# Designing a nanobody against a Bacillus DUF3846 protein

The target is a DUF3846 domain-containing protein from the Bacillus cereus group, possibly a single domain of it.

Target sequence: MVLMSDTINVLHLEVEKEFIEKEVAKTDLHTLVGGDLKANNLTDTIVLWSNLNAAVLDLRPNVALVSQGNIYEYVRGNIFFTSVDEESGAAKSISEEEIEWILSKYKMTLNVNDTIAKTLVLN

Starting nanobody (VHH) sequence: DVQLVESGGGLVQPGGSLRLSCAASESNFRFIVLAWYRQGPGEQRELVAVINPDGSADYADSVKGRFTISRDNAKNMVYLLMSNLRPEDTAVYYCNRVDGGPWGQGTQVTVSS

Here is the predicted structure of the unmutated complex.
């Protein structure tokens, strides 16, 4: 009896929540963002996945992507991170080293009203 | 399902120092952005300091240069080192996740001559 699709370990971040590792069937990855997948390549092996239709669906902001001190993209809605197979581009389980890289880039900072901005500071 | 327990409060003279501790029982501690908050008499609770998973930190203007937040992920601990304490730092201090959760009992800090 085979009850399961191939599963991979992902790092998941819902809007206004903390990171959590999840084991998810590859066929169910889209449910983590609530629709079609959009890819942001963060490194040669790490991809941030979000909802492709986030703007049309008016999903709430989650994290901002920052390079050289500038926000270049506001990522909306729930997101997750995977590794990728460099040849096929297929998602595969995030490694511990890749999780540590993500955590080293993730910053929450205080602003004027003591509100907190979530960013991934990529450089 | 994060349990956070504050300790280390007490009575201290102005100009003194005190180190608060926060013990967590959460297995995902290394992923969590943690913070110290405080609530003075008759005041709303305010964010004092934030610490990211990698140990980088940010502070409210009122405590910059005087307070240091740190974490020990191996021991599931967060600390707040308070130096050059002032009477206006008198408050109950709370440790929590930045995105909320049940508040603990806190630890009282009283700065009085």
């Amino acid at each position: 009896m085979v009850l399961m699709s191939d599963t991979i370990n992902v790092l998941h971040l819902e809007v206004e929540k903390e990171f959590i590792e999840k084991e998810v069937a590859k066929t169910d990855l889209h449910t983590l963002v609530g629709g079609d997948l959009k890819a942001n390549n963060l490194t040669d092996t790490i991809v941030l996945w979000s909802n492709l239709n986030a703007a049309v669906l008016d999903l709430r902001p989650n994290v901002a992507l920052v390079s050289q001190g500038n926000i270049y993209e506001y990522v909306r809605g729930n997101i997750f991170f995977t590794s990728v197979d460099e040849e096929s581009g297929a998602a595969k389980s995030i490694s511990e080293e890749e999780i540590e890289w993500i955590l080293s880039k993730y910053k929450m900072t205080l602003n004027v009203n003591d509100t907190i901005a979530k960013t991934l500071v990529l450089n | 399902d994060v349990q956070l327990v504050e300790s280390g409060g007490g009575l201290v003279q102005p100009g003194g120092s005190l180190r608060l501790s926060c013990a967590a029982s959460e297995s995902n501690f290394r992923f969590i952005v943690l913070a110290w908050y405080r609530q003075g008499p008759g005041e709303q609770r305010e964010l004092v300091a934030v610490i990211n998973p990698d140990g980088s930190a940010d502070y409210a203007d009122s405590v910059k240069g005087r307070f240091t937040i740190s974490r020990d992920n191996a021991k599931n601990m967060v600390y707040l080192l308070m130096s050059n304490l002032r009477p206006e730092d008198t408050a109950v201090y709370y440790c929590n996740r930045v995105d909320g959760g049940p508040w603990g009992q806190g630890t009282q800090v009283t700065v009085s001559s």

The target site spans a helix (E96 to S104), strand residues including Y106 to L110, I116 and K118, and a loop (E16 to F19). Numbering is sequential along each chain, not an antibody scheme.

All structures and outcomes here are computed, not measured. Each design mutates the nanobody and is compared with the reference, the best design so far.

## 1. N52H

In CDR2, N52 rests against target K107 and hydrogen-bonds to the backbone of target M108. Can histidine stand in?

Prediction: The rank is about the same, so the reference stays. H52 keeps both interactions, suggesting another polar side chain can serve, though some contacts elsewhere disappear.

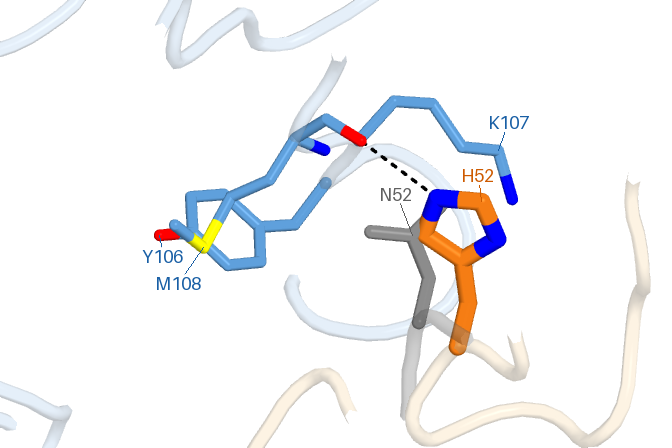
N52H near target Y106, K107 and M108, with the old side chain gray, the new one orange and target residues blue. Dashes in these pictures mark polar contacts in a single prediction; the text follows the consensus of the predictions, so the two can differ.

## 2. D54I + D99P

D54 in CDR2 touches target S104 and forms a salt bridge with K107. D99 in CDR3 touches target E16 and pairs with K118. What happens without these acids?

Prediction: The design ranks lower and cannot be placed reliably. Losing the salt bridges may matter, but the mutations' effects cannot be separated.

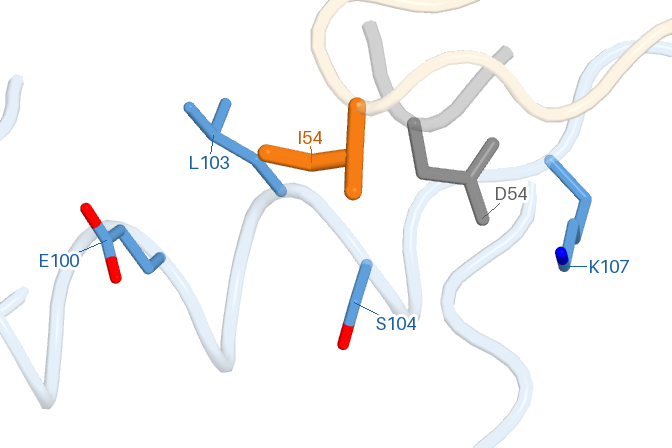
D54I beside target E100, L103, S104 and K107.

## 3. R30K

R30 in CDR1 forms salt bridges with target E21 and E96. Is lysine equivalent?

Prediction: Lysine ranks lower, with an uncertain pose. The charge is unchanged, so arginine's broader, longer-reaching tip may be what spans the two glutamates.

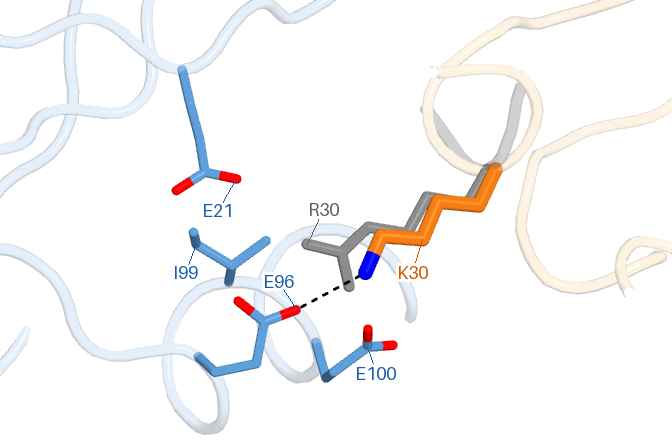
R30K with target E21, E96, I99 and E100.

## 4. V50I + N52A

V50 in CDR2 grazes target M108 and L110, while N52 bonds to the target's M108 backbone. How does a more hydrophobic pair fare?

Prediction: It ranks lower, without a dependable binding geometry. Alanine cannot make a side-chain hydrogen bond, although V50I could also be responsible.

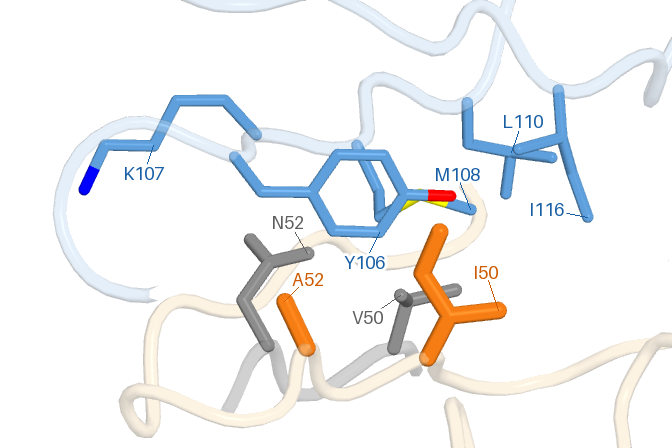
V50I + N52A among target Y106, K107, M108, L110 and I116.

## 5. V50T + S56G

V50 only brushes target M108 and L110, as S56 in CDR2 does target K107. How much do such light contacts matter?

Prediction: The pair ranks far lower, and its placement is unclear. Added polarity near hydrophobic residues or a looser loop could contribute, but the contacts do not settle it.

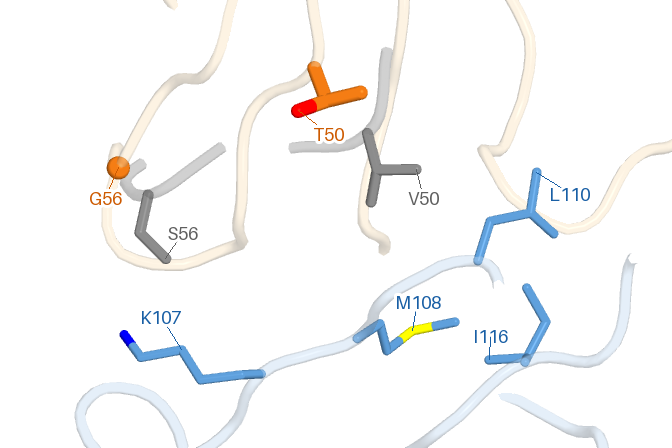
V50T + S56G near target K107, M108, L110 and I116.

## 6. F31N

F31 in CDR1 nestles among target L11, F19, E21, I99 and L103. What does a small amide do here?

Prediction: Asparagine ranks far lower, and no trustworthy pose emerges. This mostly hydrophobic pocket probably needs a large nonpolar occupant.

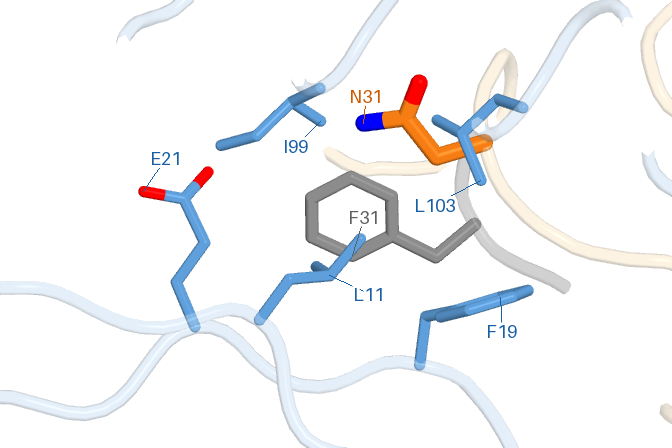
F31N amid target L11, F19, E21, I99 and L103.

## 7. N52V

N52 lies against target K107 and bonds to the M108 backbone. How does valine, of similar size, compare?

Prediction: The design ranks far lower, with unresolved docking. Unlike asparagine and histidine, valine has no side-chain hydrogen-bonding group, a likely reason.

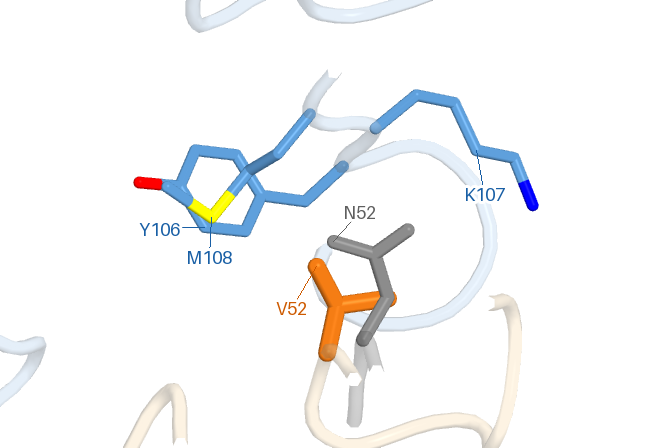
N52V beside target Y106, K107 and M108.

## 8. S56E

S56 makes only glancing contact with target K107. What comes of putting a negative charge near that lysine?

Prediction: Glutamate ranks far lower and leaves the pose in doubt. The contacts do not explain why, but a nearby opposite charge evidently guarantees nothing.

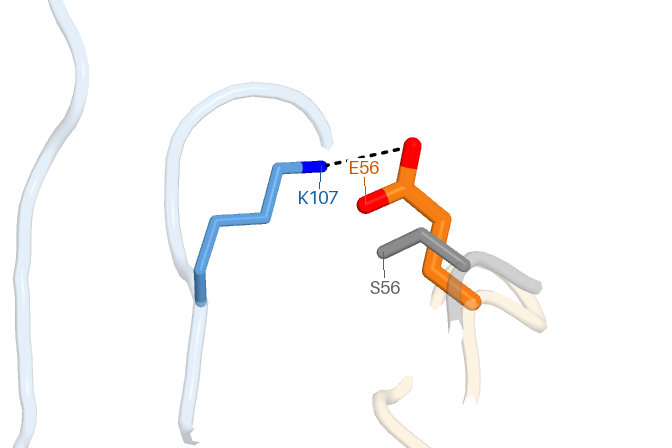
S56E near target K107.

## 9. S56L

S56 sits at the fringe of target K107. How does leucine fare there?

Prediction: It ranks lower, again without a reliable arrangement. Glutamate and leucine both add bulk, yet the design containing glycine also fell, so size may not be the whole story.

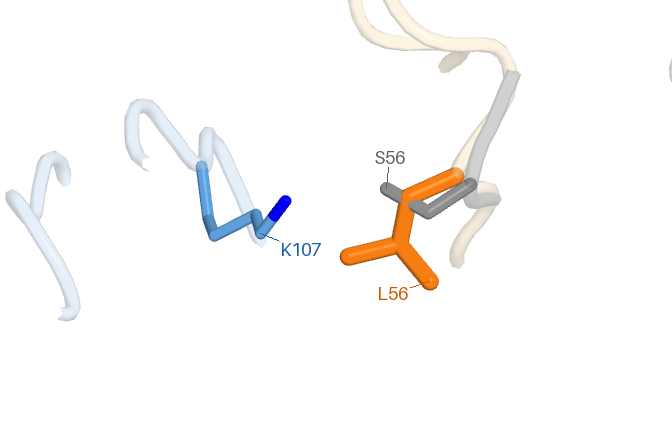
S56L near target K107.

## 10. P53A

P53 in CDR2 leans on target L103. What follows from replacing its rigid ring with a methyl group?

Prediction: P53A ranks higher and becomes the reference. A53 still touches target L103, and binder R97 gains a hydrogen bond to the target's E16 backbone. Removing proline may let the loop settle, even though binder D99 now sits close to the like-charged target E16.

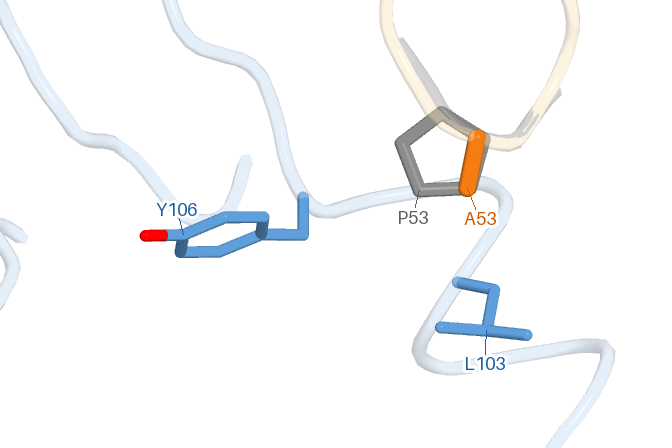
P53A with target L103 and Y106.

## 11. N28K + V98Y

N28 in CDR1 skims target E18, and V98 in CDR3 contacts target M108 and I116. What do larger side chains bring?

Prediction: This design ranks far lower. K28 pairs with target E96 and Y98 additionally reaches K118, but the pose shifts. Binder R30 loses target E96, and binder F31 loses target F19 and E21. The new contacts seem to displace more useful ones, with neither mutation individually implicated.

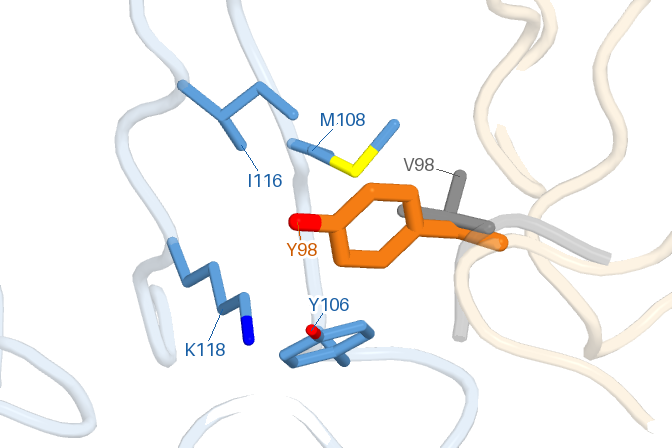
V98Y near target Y106, M108, I116 and K118, with the old binder laid onto the new pose.

## 12. V33F

V33 in CDR1 sits against target Y106 and M108. What difference does an aromatic ring make?

Prediction: The rank is essentially unchanged, and V33 stays. F33 adds contact with target F19, but hydrogen bonds from binder S56 to target K107 and binder R97 to target E16 disappear. Gains and losses may cancel.

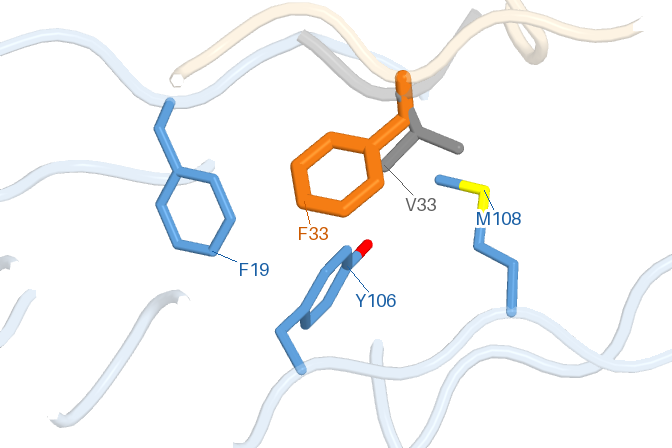
V33F beside target F19, Y106 and M108.

## 13. A53Y + D99Y

A53 touches target L103. D99 pairs with target K118 but lies against the acidic E16. How do two tyrosines compare?

Prediction: Together they rank higher, and both enter the reference. Y53 keeps target L103 and hydrogen-bonds to E100, while Y99 lies along target E16, K17, M108 and K118. Broader packing and relief of charge repulsion plausibly outweigh the lost salt bridge, though neither mutation can be credited alone.

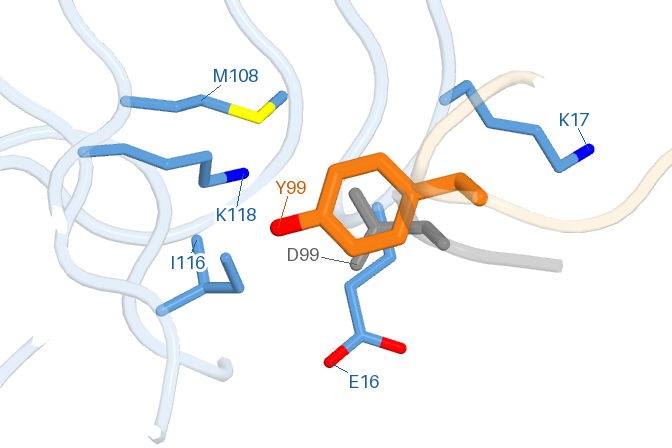
D99Y among target E16, K17, M108, I116 and K118.

## 14. R97H

R97 in CDR3 presses against target E18 and forms a salt bridge with it. Can histidine fill this role?

Prediction: Histidine ranks lower. H97 still touches target E18, but a hydrogen bond replaces the salt bridge. A mostly neutral ring probably complements the glutamate less well.

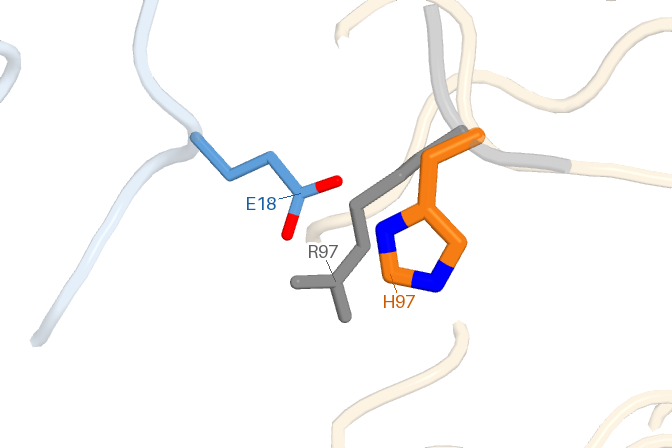
R97H facing target E18.

## 15. N52P

N52 still contacts target K107 and bonds to the M108 backbone. What does proline do here?

Prediction: The design ranks lower. P52 touches target M108 but loses the hydrogen bond and the K107 contact. As with alanine and valine, the missing polar group is a plausible cause.

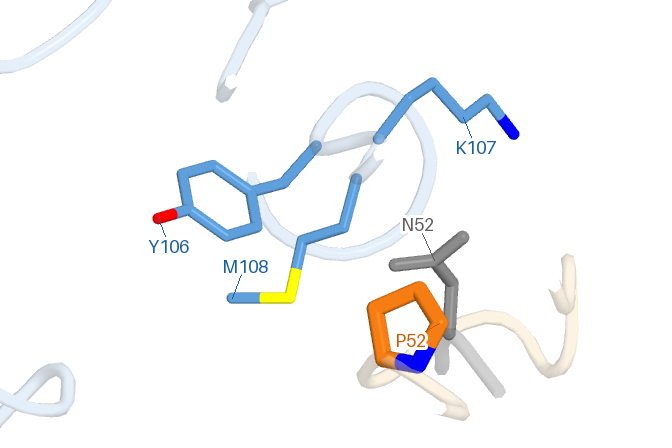
N52P near target Y106, K107 and M108.

## 16. V33F

V33 contacts target Y106 and M108 in a reference now carrying Y53 and Y99. How does phenylalanine fare in this setting?

Prediction: It ranks higher and is carried forward. F33 touches target L13, E18, F19, Y106 and M108, and its backbone hydrogen-bonds to E18. Binder F31 gains a backbone-to-backbone bond with target F19. Since this mutation was neutral earlier, one or both tyrosines probably help CDR1 seat the ring.

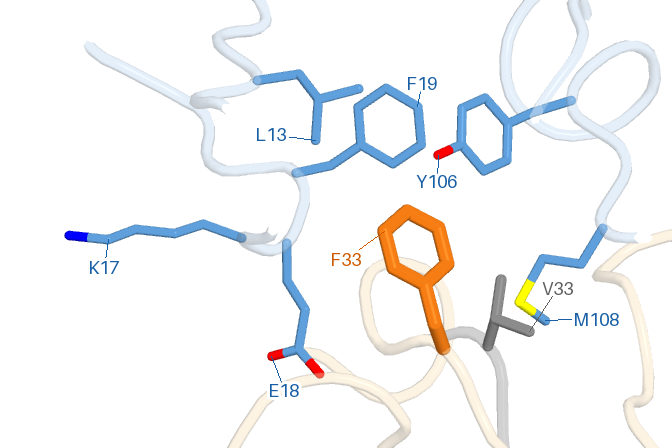
V33F amid target L13, K17, E18, F19, Y106 and M108.

## 17. F33S

F33 spans target L13, E18, F19, Y106 and M108. What happens with a small polar residue there?

Prediction: Serine ranks lower, so F33 stays. S33 touches only target M108, and the backbone bond between binder F31 and target F19 is gone. Serine probably leaves the hydrophobic hollow underfilled.

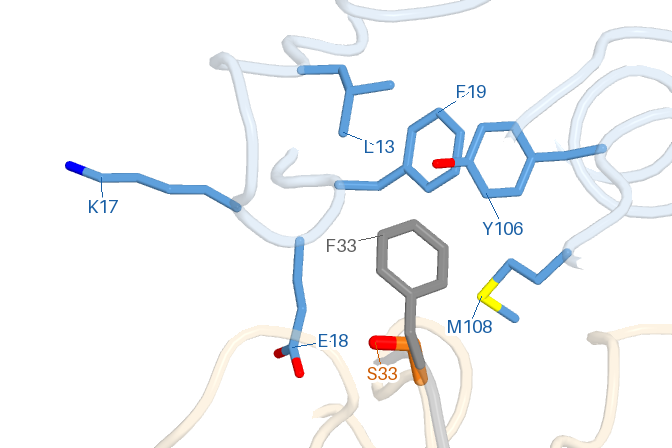
F33S amid target L13, K17, E18, F19, Y106 and M108.

## What this target wants

The best is design 16, carrying V33F + P53Y + D99Y relative to the start. It ranks far higher than the starting nanobody, with a confidently predicted interface.

Final sequence: DVQLVESGGGLVQPGGSLRLSCAASESNFRFIFLAWYRQGPGEQRELVAVINYDGSADYADSVKGRFTISRDNAKNMVYLLMSNLRPEDTAVYYCNRVYGGPWGQGTQVTVSS

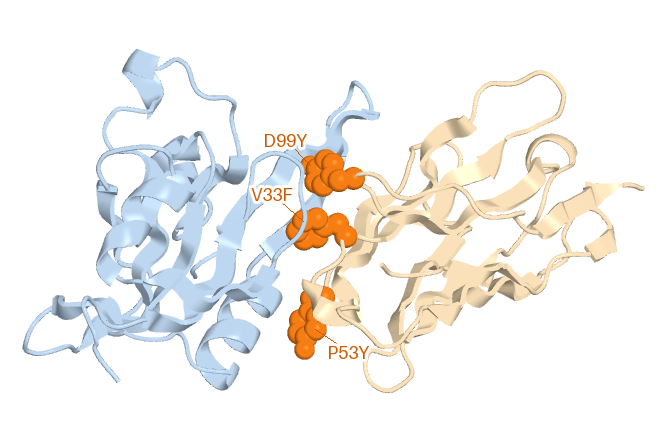
The final complex, with the target pale blue, the binder pale orange and side chains that differ from the start as orange spheres.

The predictions favor aromatic residues at the centre: binder F31 in the pocket around target L11, F19, I99 and L103, and binder F33 between target L13, F19, Y106 and M108. The benefit of F33 appears only alongside the jointly introduced Y53 and Y99, which reach target E100 and L103, and target E16, K17 and K118, respectively. Binder L47, V50 and V98 cover the hydrophobic strip of target M108, L110 and I116.

Around this core, the predictions favor arginine at binder position 30, facing target E21, E96 and E100, and at 97, facing target E18. Position 52 suits a polar residue, asparagine or histidine, that bonds to the target's M108 backbone. Binder D54 pairs with target K107, and binder D58 bonds to the target's L110 backbone, though neither was tested alone.

They disfavor small polar residues at binder positions 31 and 33, nonpolar ones at 52, proline at 53, glutamate or leucine at 56, and new contacts that come at the cost of dislodging R30 and F31.